# Fitting a nanobody to a bacterial RNA methyltransferase

The target, a bacterial SpoU-type tRNA/rRNA methyltransferase, presents a loop-rich site where charged side chains, greasy patches and backbone groups lie close together. A binder must cover the greasy parts without leaving polar groups short of partners.

Target: MKKLSHSQIVTRQKANMKEPRLSFCVVLNNIRSLFNVGSIFRTADGAGIEKIWLCGITGYPPAADIAKTALGAQERVPWEYTASALDVIRKLKKKGYQIVALEQTTKSIPHHEFRPRNKVCLVIGHEITGVHDDVVDLCDAAIEIEMMGVKNSLNVAVAFGIAAYHIRHCLLKI

Starting nanobody: QVQLVESGGGLVQAGGSLRLSCAASGSIANADTAGWYRQAPGKQRELVAAINIFGIIAYADSVKGRFTLSRDNAKNTVYLQMNSLKPEDTAVYYCNVDRGVDYWGQGTQVTVSS

The predicted pose of the binder on its target:
């Protein structure tokens, strides 16, 4: 086997970019680190996320620390800031979106067992305190990344990538 | 490198007030976030109040209307004014500044007696 050239990769990506974006958005509620916000933008571009909702204390473009990790994705992925994640979630529920928290709860399931409906909003919370209870109470489901070692959680951008690409895969099969 | 020193904690009766200060050894004007967290014995650390680079402030629901976060960029200091204190506010309070890397203070004890 041989590595693809840069031009071969670009050609593949042009074909992929003609695909419609999935009905799959993400809410970032109270993300502290602008580096994590930027990483999530980059991953969201790759996963075909239709929109990022930046809520609470979550920073938004333009910001140098976002640009450092997003590497231009912050100019390609649609986004909007709003103070209230609850208000966004309520609007999305009215539009038929399934609201899914990335959080360890009494009802959470392993991410790979989750089967989304045709419109999904993934909710990501604070790096330390997670998704607040009032937001979780509005969610239709909660998914978690199984932890097999001594650490009980992953970096929020990494956890987002794992969950988002699973949901993307499922949505492509509908 | 930023060092954070909390002060202003102590023992206070319910209904009382305290003002916490967090003096930073470097500029906090361009920090991604700065704020206060607390941890009671046997509980997880929780957000109390934080301010982002745009000046947007978030408070925990349990402290809204009672606590006020402020920042003095000239003094590189973050303040938490805590009014109408309750025994449930008893915890170690930690200052945090995130500039791509987390900086934490050593914590200051707040004890609210009934």
């Amino acid at each position: 086997m041989k590595k693809l050239s840069h031009s071969q990769i670009v050609t593949r990506q042009k074909a992929n970019m003609k695909e419609p974006r999935l009905s799959f958005c993400v809410v970032l509620n109270n993300i502290r680190s602008l580096f994590n916000v930027g990483s999530i933008f980059r991953t969201a571009d790759g996963a075909g996320i239709e929109k990022i909702w930046l809520c609470g204390i979550t920073g938004y473009p333009p910001a140098a620390d976002i640009a450092k990790t997003a590497l231009g994705a912050q100019e390609r992925v649609p986004w909007e800031y709003t103070a209230s994640a609850l208000d966004v979630i309520r609007k999305l529920k009215k539009k038929g979106y399934q609201i899914v928290a990335l959080e360890q709860t009494t009802k959470s399931i392993p991410h790979h067992e989750f089967r989304p409906r045709n419109k999904v909003c993934l909710v990501i919370g604070h790096e330390i305190t997670g998704v607040h209870d009032d937001v979780v109470d509005l969610c239709d489901a909660a998914i978690e990344i199984e932890m097999m070692g001594v650490k009980n959680s992953l970096n929020v951008a990494v956890a987002f990538g794992i969950a988002a690409y699973h949901i993307r895969h499922c949505l492509l099969k509908i | 490198q930023v060092q954070l020193v909390e002060s202003g904690g102590g023992l206070v009766q319910a209904g009382g007030s305290l003002r916490l200060s967090c003096a930073a050894s470097g500029s906090i004007a361009n920090a991604d976030t700065a704020g206060w967290y607390r941890q009671a014995p046997g509980k997880q650390r929780e957000l109390v109040a934080a301010i982002n680079i745009f000046g947007i402030i978030a408070y925990a629901d349990s402290v809204k209307g009672r606590f006020t976060l402020s920042r003095d960029n000239a003094k590189n200091t973050v303040y938490l004014q805590m009014n109408s204190l309750k025994p449930e506010d008893t915890a170690v309070y930690y200052c945090n500044v995130d500039r791509g890397v987390d900086y934490w203070g050593q914590g200051t004890q707040v004890t609210v007696s009934s």

All structures and binding outcomes here are computed, and none is measured. Numbering is sequential along each chain, not an antibody scheme. Every swap is made in the binder and judged against the reference, the best design so far.

## Step 1: T33W

Q: Binder T33, in CDR1, rests against target R32. Does T33W do anything to predicted binding?

A: Yes, it weakens it greatly. The model cannot place the binder reliably, perhaps because the large indole has no room. The starting design remains the reference.

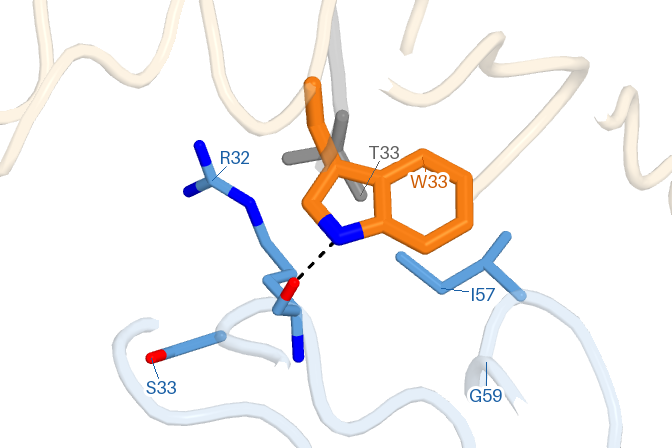
T33W beside target R32, S33 and I57, with the old side chain gray, the new one orange and target residues blue. In every panel, a dashed line is a polar contact in that particular model; the text goes by what most predictions agree on, which may be fewer bonds.

## Step 2: D32Q and T33N

Q: Binder D32, in CDR1, touches target L34 and hydrogen-bonds to its backbone, but lies near the similarly negative target D65. Binder T33 meets target R32. Are D32Q and T33N tolerated without loss of predicted affinity?

A: Yes, with affinity about unchanged. The glutamine keeps the L34 contacts, reaches target S33 and F35, and hydrogen-bonds to D65. The asparagine adds a bond to the target R32 backbone. These contacts do not explain the flat result, and neither swap is kept.

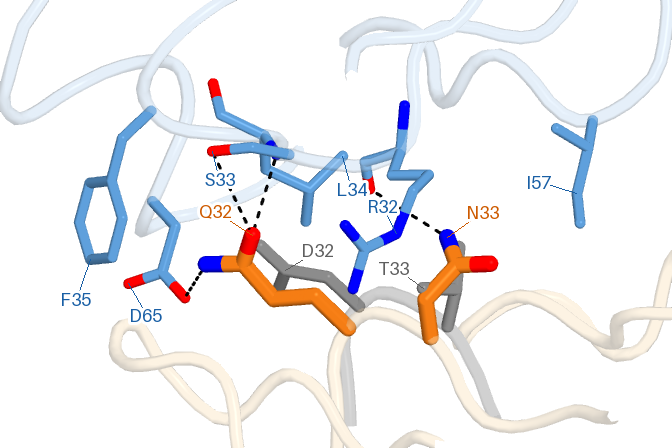
D32Q and T33N near target R32, L34, F35 and D65.

## Step 3: A58V and D102Y

Q: Binder A58, in CDR2, grazes target N30 and I57, while binder D102, in CDR3, forms a salt bridge with target R32. How do A58V and D102Y look for binding?

A: Poor; predicted binding deteriorates, and the binder's placement is uncertain. Losing the salt bridge is a plausible cause, though valine may contribute. Both are dropped.

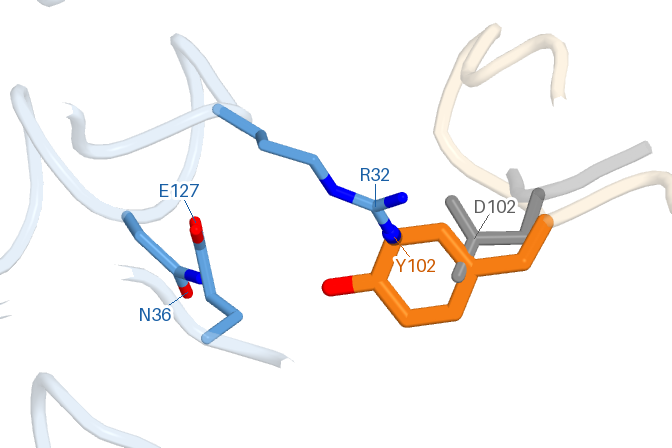
D102Y near target R32, N36 and E127.

## Step 4: D32Q and I56R

Q: Binder D32 holds the target L34 backbone, and binder I56, in CDR2, leans on target Y81. What happens to binding with D32Q and I56R?

A: It probably deteriorates, and no dependable complex emerges. Since D32Q is tolerated in step 2, suspicion falls on the long, charged arginine. Neither is kept.

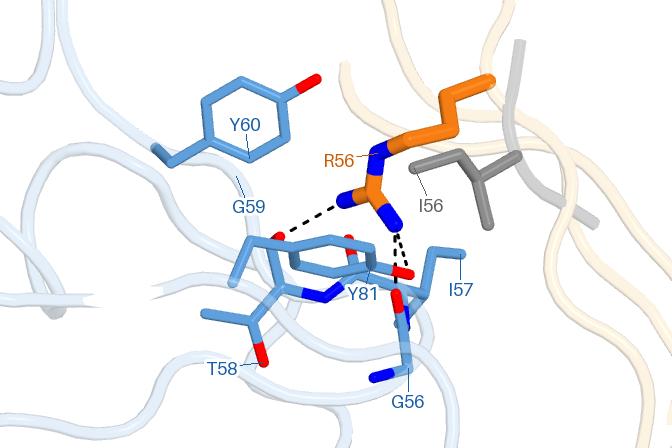
I56R near target I57, Y60 and Y81.

## Step 5: I56N and G100Y

Q: Binder I56 lies against target Y81, and binder G100, in CDR3, only brushes target F35. What verdict would you give I56N with G100Y?

A: Favourable; predicted binding goes up. The asparagine stays against Y81 and hydrogen-bonds to target Y60, the tyrosine covers F35, and binder T33 gains contact with target I57. Either the polar bond or the aromatic packing could help. Both swaps enter the reference.

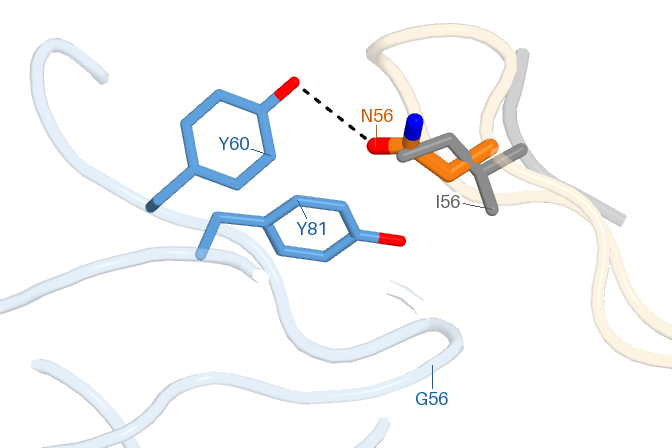
I56N beside target G56, Y60 and Y81.

## Step 6: D32Q and A58W

Q: Binder D32 holds target L34 near the acidic D65, and binder A58 skims target N30, G56 and I57. Is D32Q with A58W an upgrade over the reference?

A: Yes, it is a predicted upgrade. The glutamine keeps the L34 backbone bond without the negative charge, though its packing there lapses. The tryptophan spreads across target N30, G56 and H132, and binder Y100 gains a hydrogen bond to target D65. Wider coverage and less repulsion may both matter, and both swaps are carried forward.

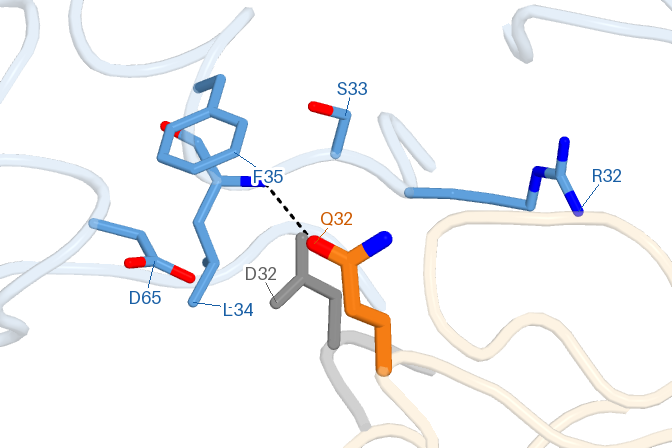
D32Q near target S33, L34, F35 and D65.

## Step 7: T33Y and F54V

Q: Binder T33 now touches target R32 and I57, while binder F54, in CDR2, covers target G59 and Y60. Do T33Y and F54V do anything to predicted binding?

A: Yes, they weaken it greatly, leaving no trustworthy placement. As in step 1, a ring at binder position 33 may crowd the interface, though shrinking F54 could add to the loss. The reference stands.

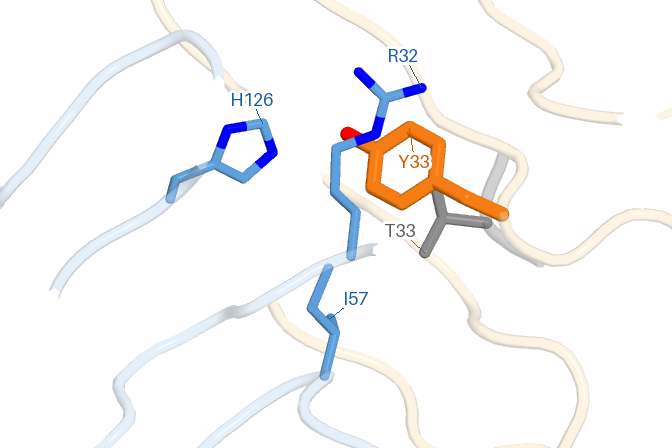
T33Y near target R32, I57 and H126.

## Step 8: D98F

Q: Binder D98, in CDR3, presses against target R32 and forms a salt bridge with it. Is D98F tolerated without loss of affinity?

A: Yes, and predicted affinity even improves. The phenylalanine lies against target R32 and S33, while binder Q32 now touches target L34 and hydrogen-bonds to D65. An aromatic face can suit arginine's flat, charged tip, and with binder D102 available to balance the charge, this acid may be dispensable. D98F joins the reference.

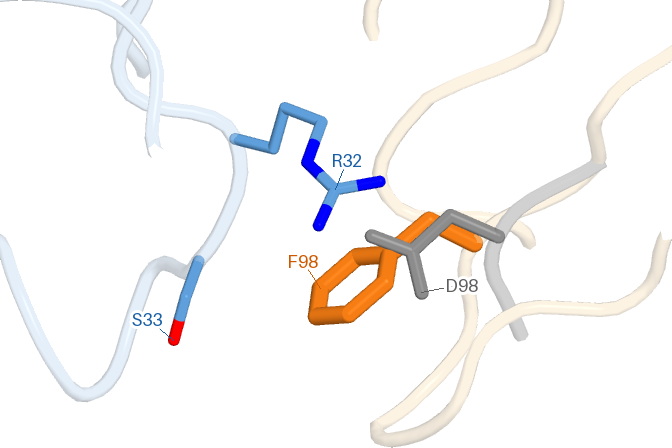
D98F beside target R32 and S33.

## Step 9: T33N and R99L

Q: Binder T33 meets target R32 and I57, whereas binder R99, in CDR3, has no lasting contact. How do T33N and R99L look for binding?

A: Unremarkable, with predicted binding about unchanged. The asparagine keeps both contacts and bonds to the target R32 backbone, while the leucine finds no regular partner. The new bond may merely repay the cost of displacing water. Neither swap is kept.

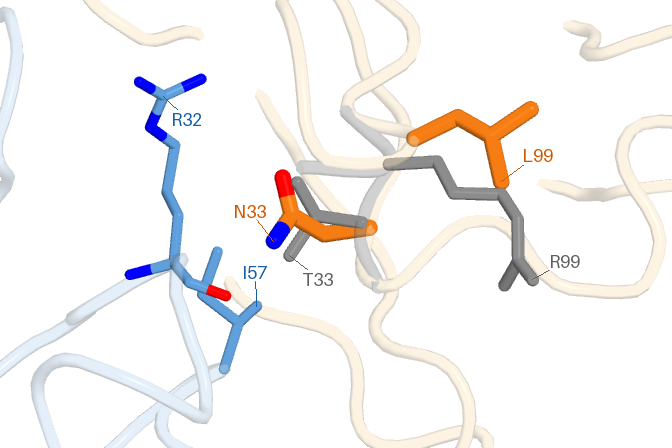
T33N and R99L, with target R32 and I57.

## Step 10: F54V

Q: Binder F54 spans target G59 and Y60. What happens to binding with F54V alone?

A: It probably deteriorates. Valine retains Y60 but loses G59. Binder W58 touches target G56, but binder Q32 loses its bond to the target L34 backbone. A broad ring seems to cover this loop better, so F54 stays. The loss is milder than in step 7, implicating T33Y there too.

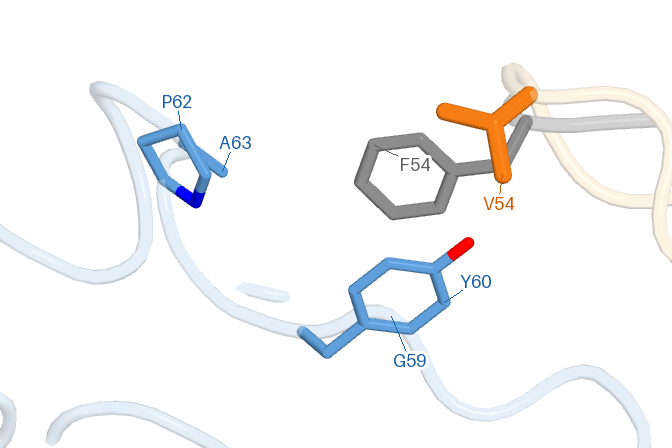
F54V near target G59, Y60 and P62.

## Step 11: N52E

Q: Binder N52, in CDR2, touches target I57 and hydrogen-bonds to its backbone. What verdict would you give N52E?

A: Unfavourable; predicted binding goes down. Glutamate still touches I57 but loses the bond, perhaps because it is longer and cannot donate hydrogen bonds as an amide does. Binder L47 gains target N30 and I57, and binder F54 trades target G59 for P62. Binder A50 leaves target I57, and binder Q32 loses its backbone bond. N52 stays.

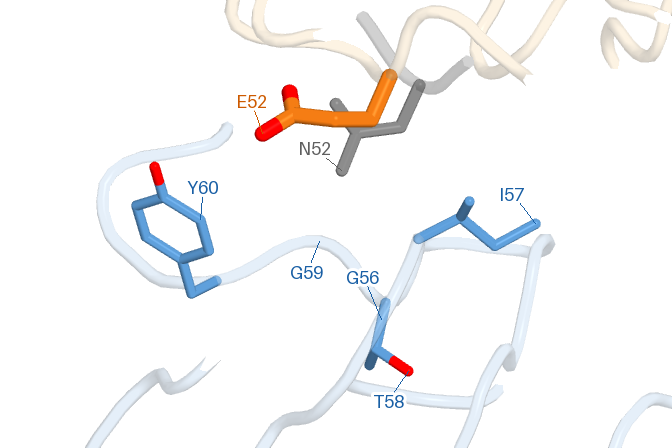
N52E near target I57, T58 and G59.

## Step 12: Y100T

Q: Binder Y100 touches target F35 and D65, hydrogen-bonding to the latter. Is Y100T an upgrade over the reference?

A: No, it is predicted to be a sideways move. Threonine keeps F35 and gives up D65, suggesting that neither the ring nor its hydrogen bond is essential. The reference retains Y100.

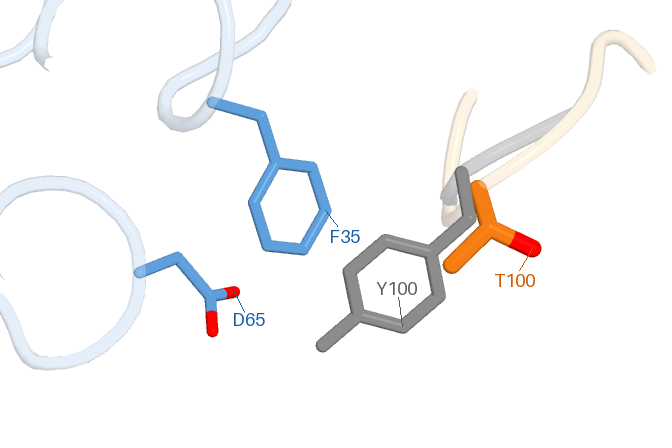
Y100T beside target F35 and D65.

## Step 13: N30S and T33N

Q: Binder N30, in CDR1, has no persistent partner, while binder T33 touches target R32 and I57. Do N30S and T33N do anything to predicted binding?

A: Not really; the pair is neutral. The serine remains unengaged, and the asparagine again adds its bond to the target R32 backbone without evident benefit. Neither is adopted.

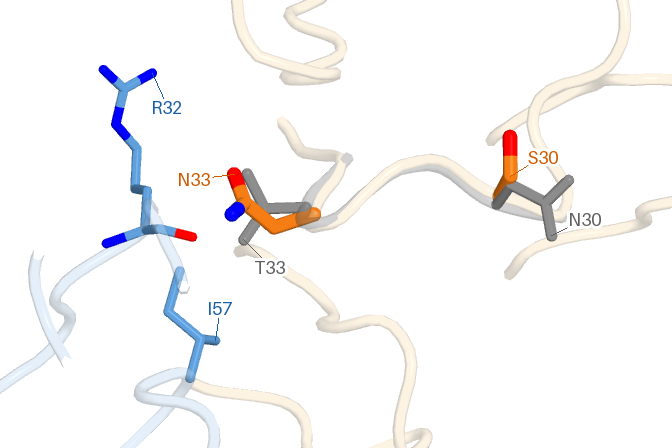
T33N and N30S, with target R32 and I57.

## Step 14: N30S and V101D

Q: Neither binder N30 nor binder V101, in CDR3, consistently touches the target. Are N30S and V101D tolerated without loss of predicted affinity?

A: Yes, with affinity about unchanged, probably because neither replacement engages the target either. Binder W58 gains target G56, while binder Q32 stops packing against target L34. The reference stands.

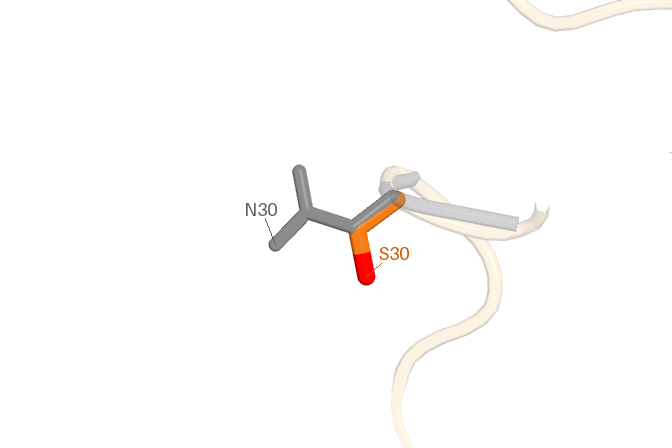
N30S, with no target residue near enough to draw.

## Step 15: N56T

Q: Binder N56 hydrogen-bonds to target Y60 and rests on target Y81. How does N56T look for binding?

A: Poor; predicted binding deteriorates. Threonine loses the Y60 bond and only grazes target G56, I57 and Y81. Binder W58 gains target G56 and I57, but binder Q32 loses its L34 packing and D65 bond, and binder N52 loses its I57 packing. Asparagine's amide apparently reaches where threonine's hydroxyl cannot, so N56 stays.

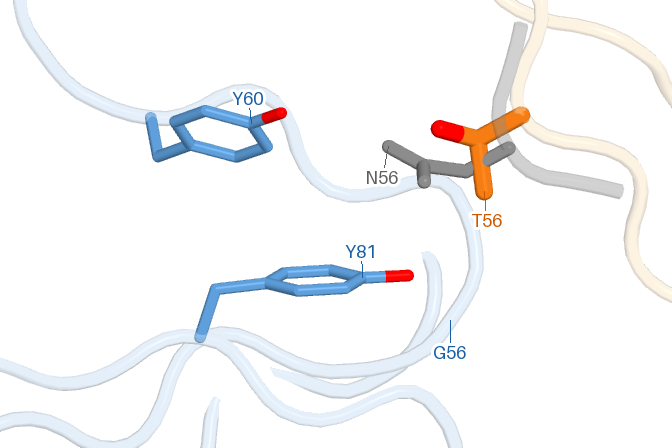
N56T near target G56, Y60 and Y81.

## What this target wants

The best design comes from step 8 and carries D32Q, I56N, A58W, D98F and G100Y. Its predicted binding is far better than the start's, with a confidently modelled interface.

Final nanobody: QVQLVESGGGLVQAGGSLRLSCAASGSIANAQTAGWYRQAPGKQRELVAAINIFGNIWYADSVKGRFTLSRDNAKNTVYLQMNSLKPEDTAVYYCNVFRYVDYWGQGTQVTVSS

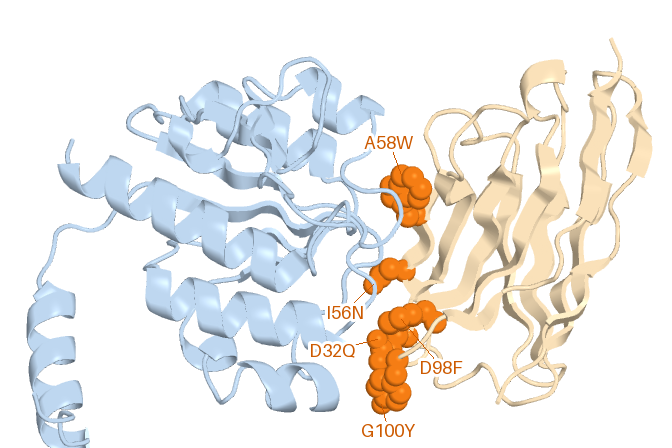
The final complex, target pale blue and binder pale orange, with changed side chains as orange spheres.

The predictions favour aromatic cover from binder F54 over target G59 and Y60, and from binder F98 against target R32. They also favour short amides: binder N52 for the target I57 backbone and binder N56 for target Y60. Binder Q32, linking target L34 and D65, and binder W58, on target N30 and H132, succeed as a pair. Binder position 100 accepts tyrosine or threonine against target F35.

Binder D102 supplies the salt bridge to target R32 and seems worth keeping. In the framework, binder Y37 hydrogen-bonds to target H126 and binder W104 meets target I128, though neither is varied.

The predictions argue for keeping binder position 33 small, and against rings there, glutamate at 52, valine at 54, and threonine or probably arginine at 56. The swaps tried at binder positions 30, 99 and 101 appear to matter little.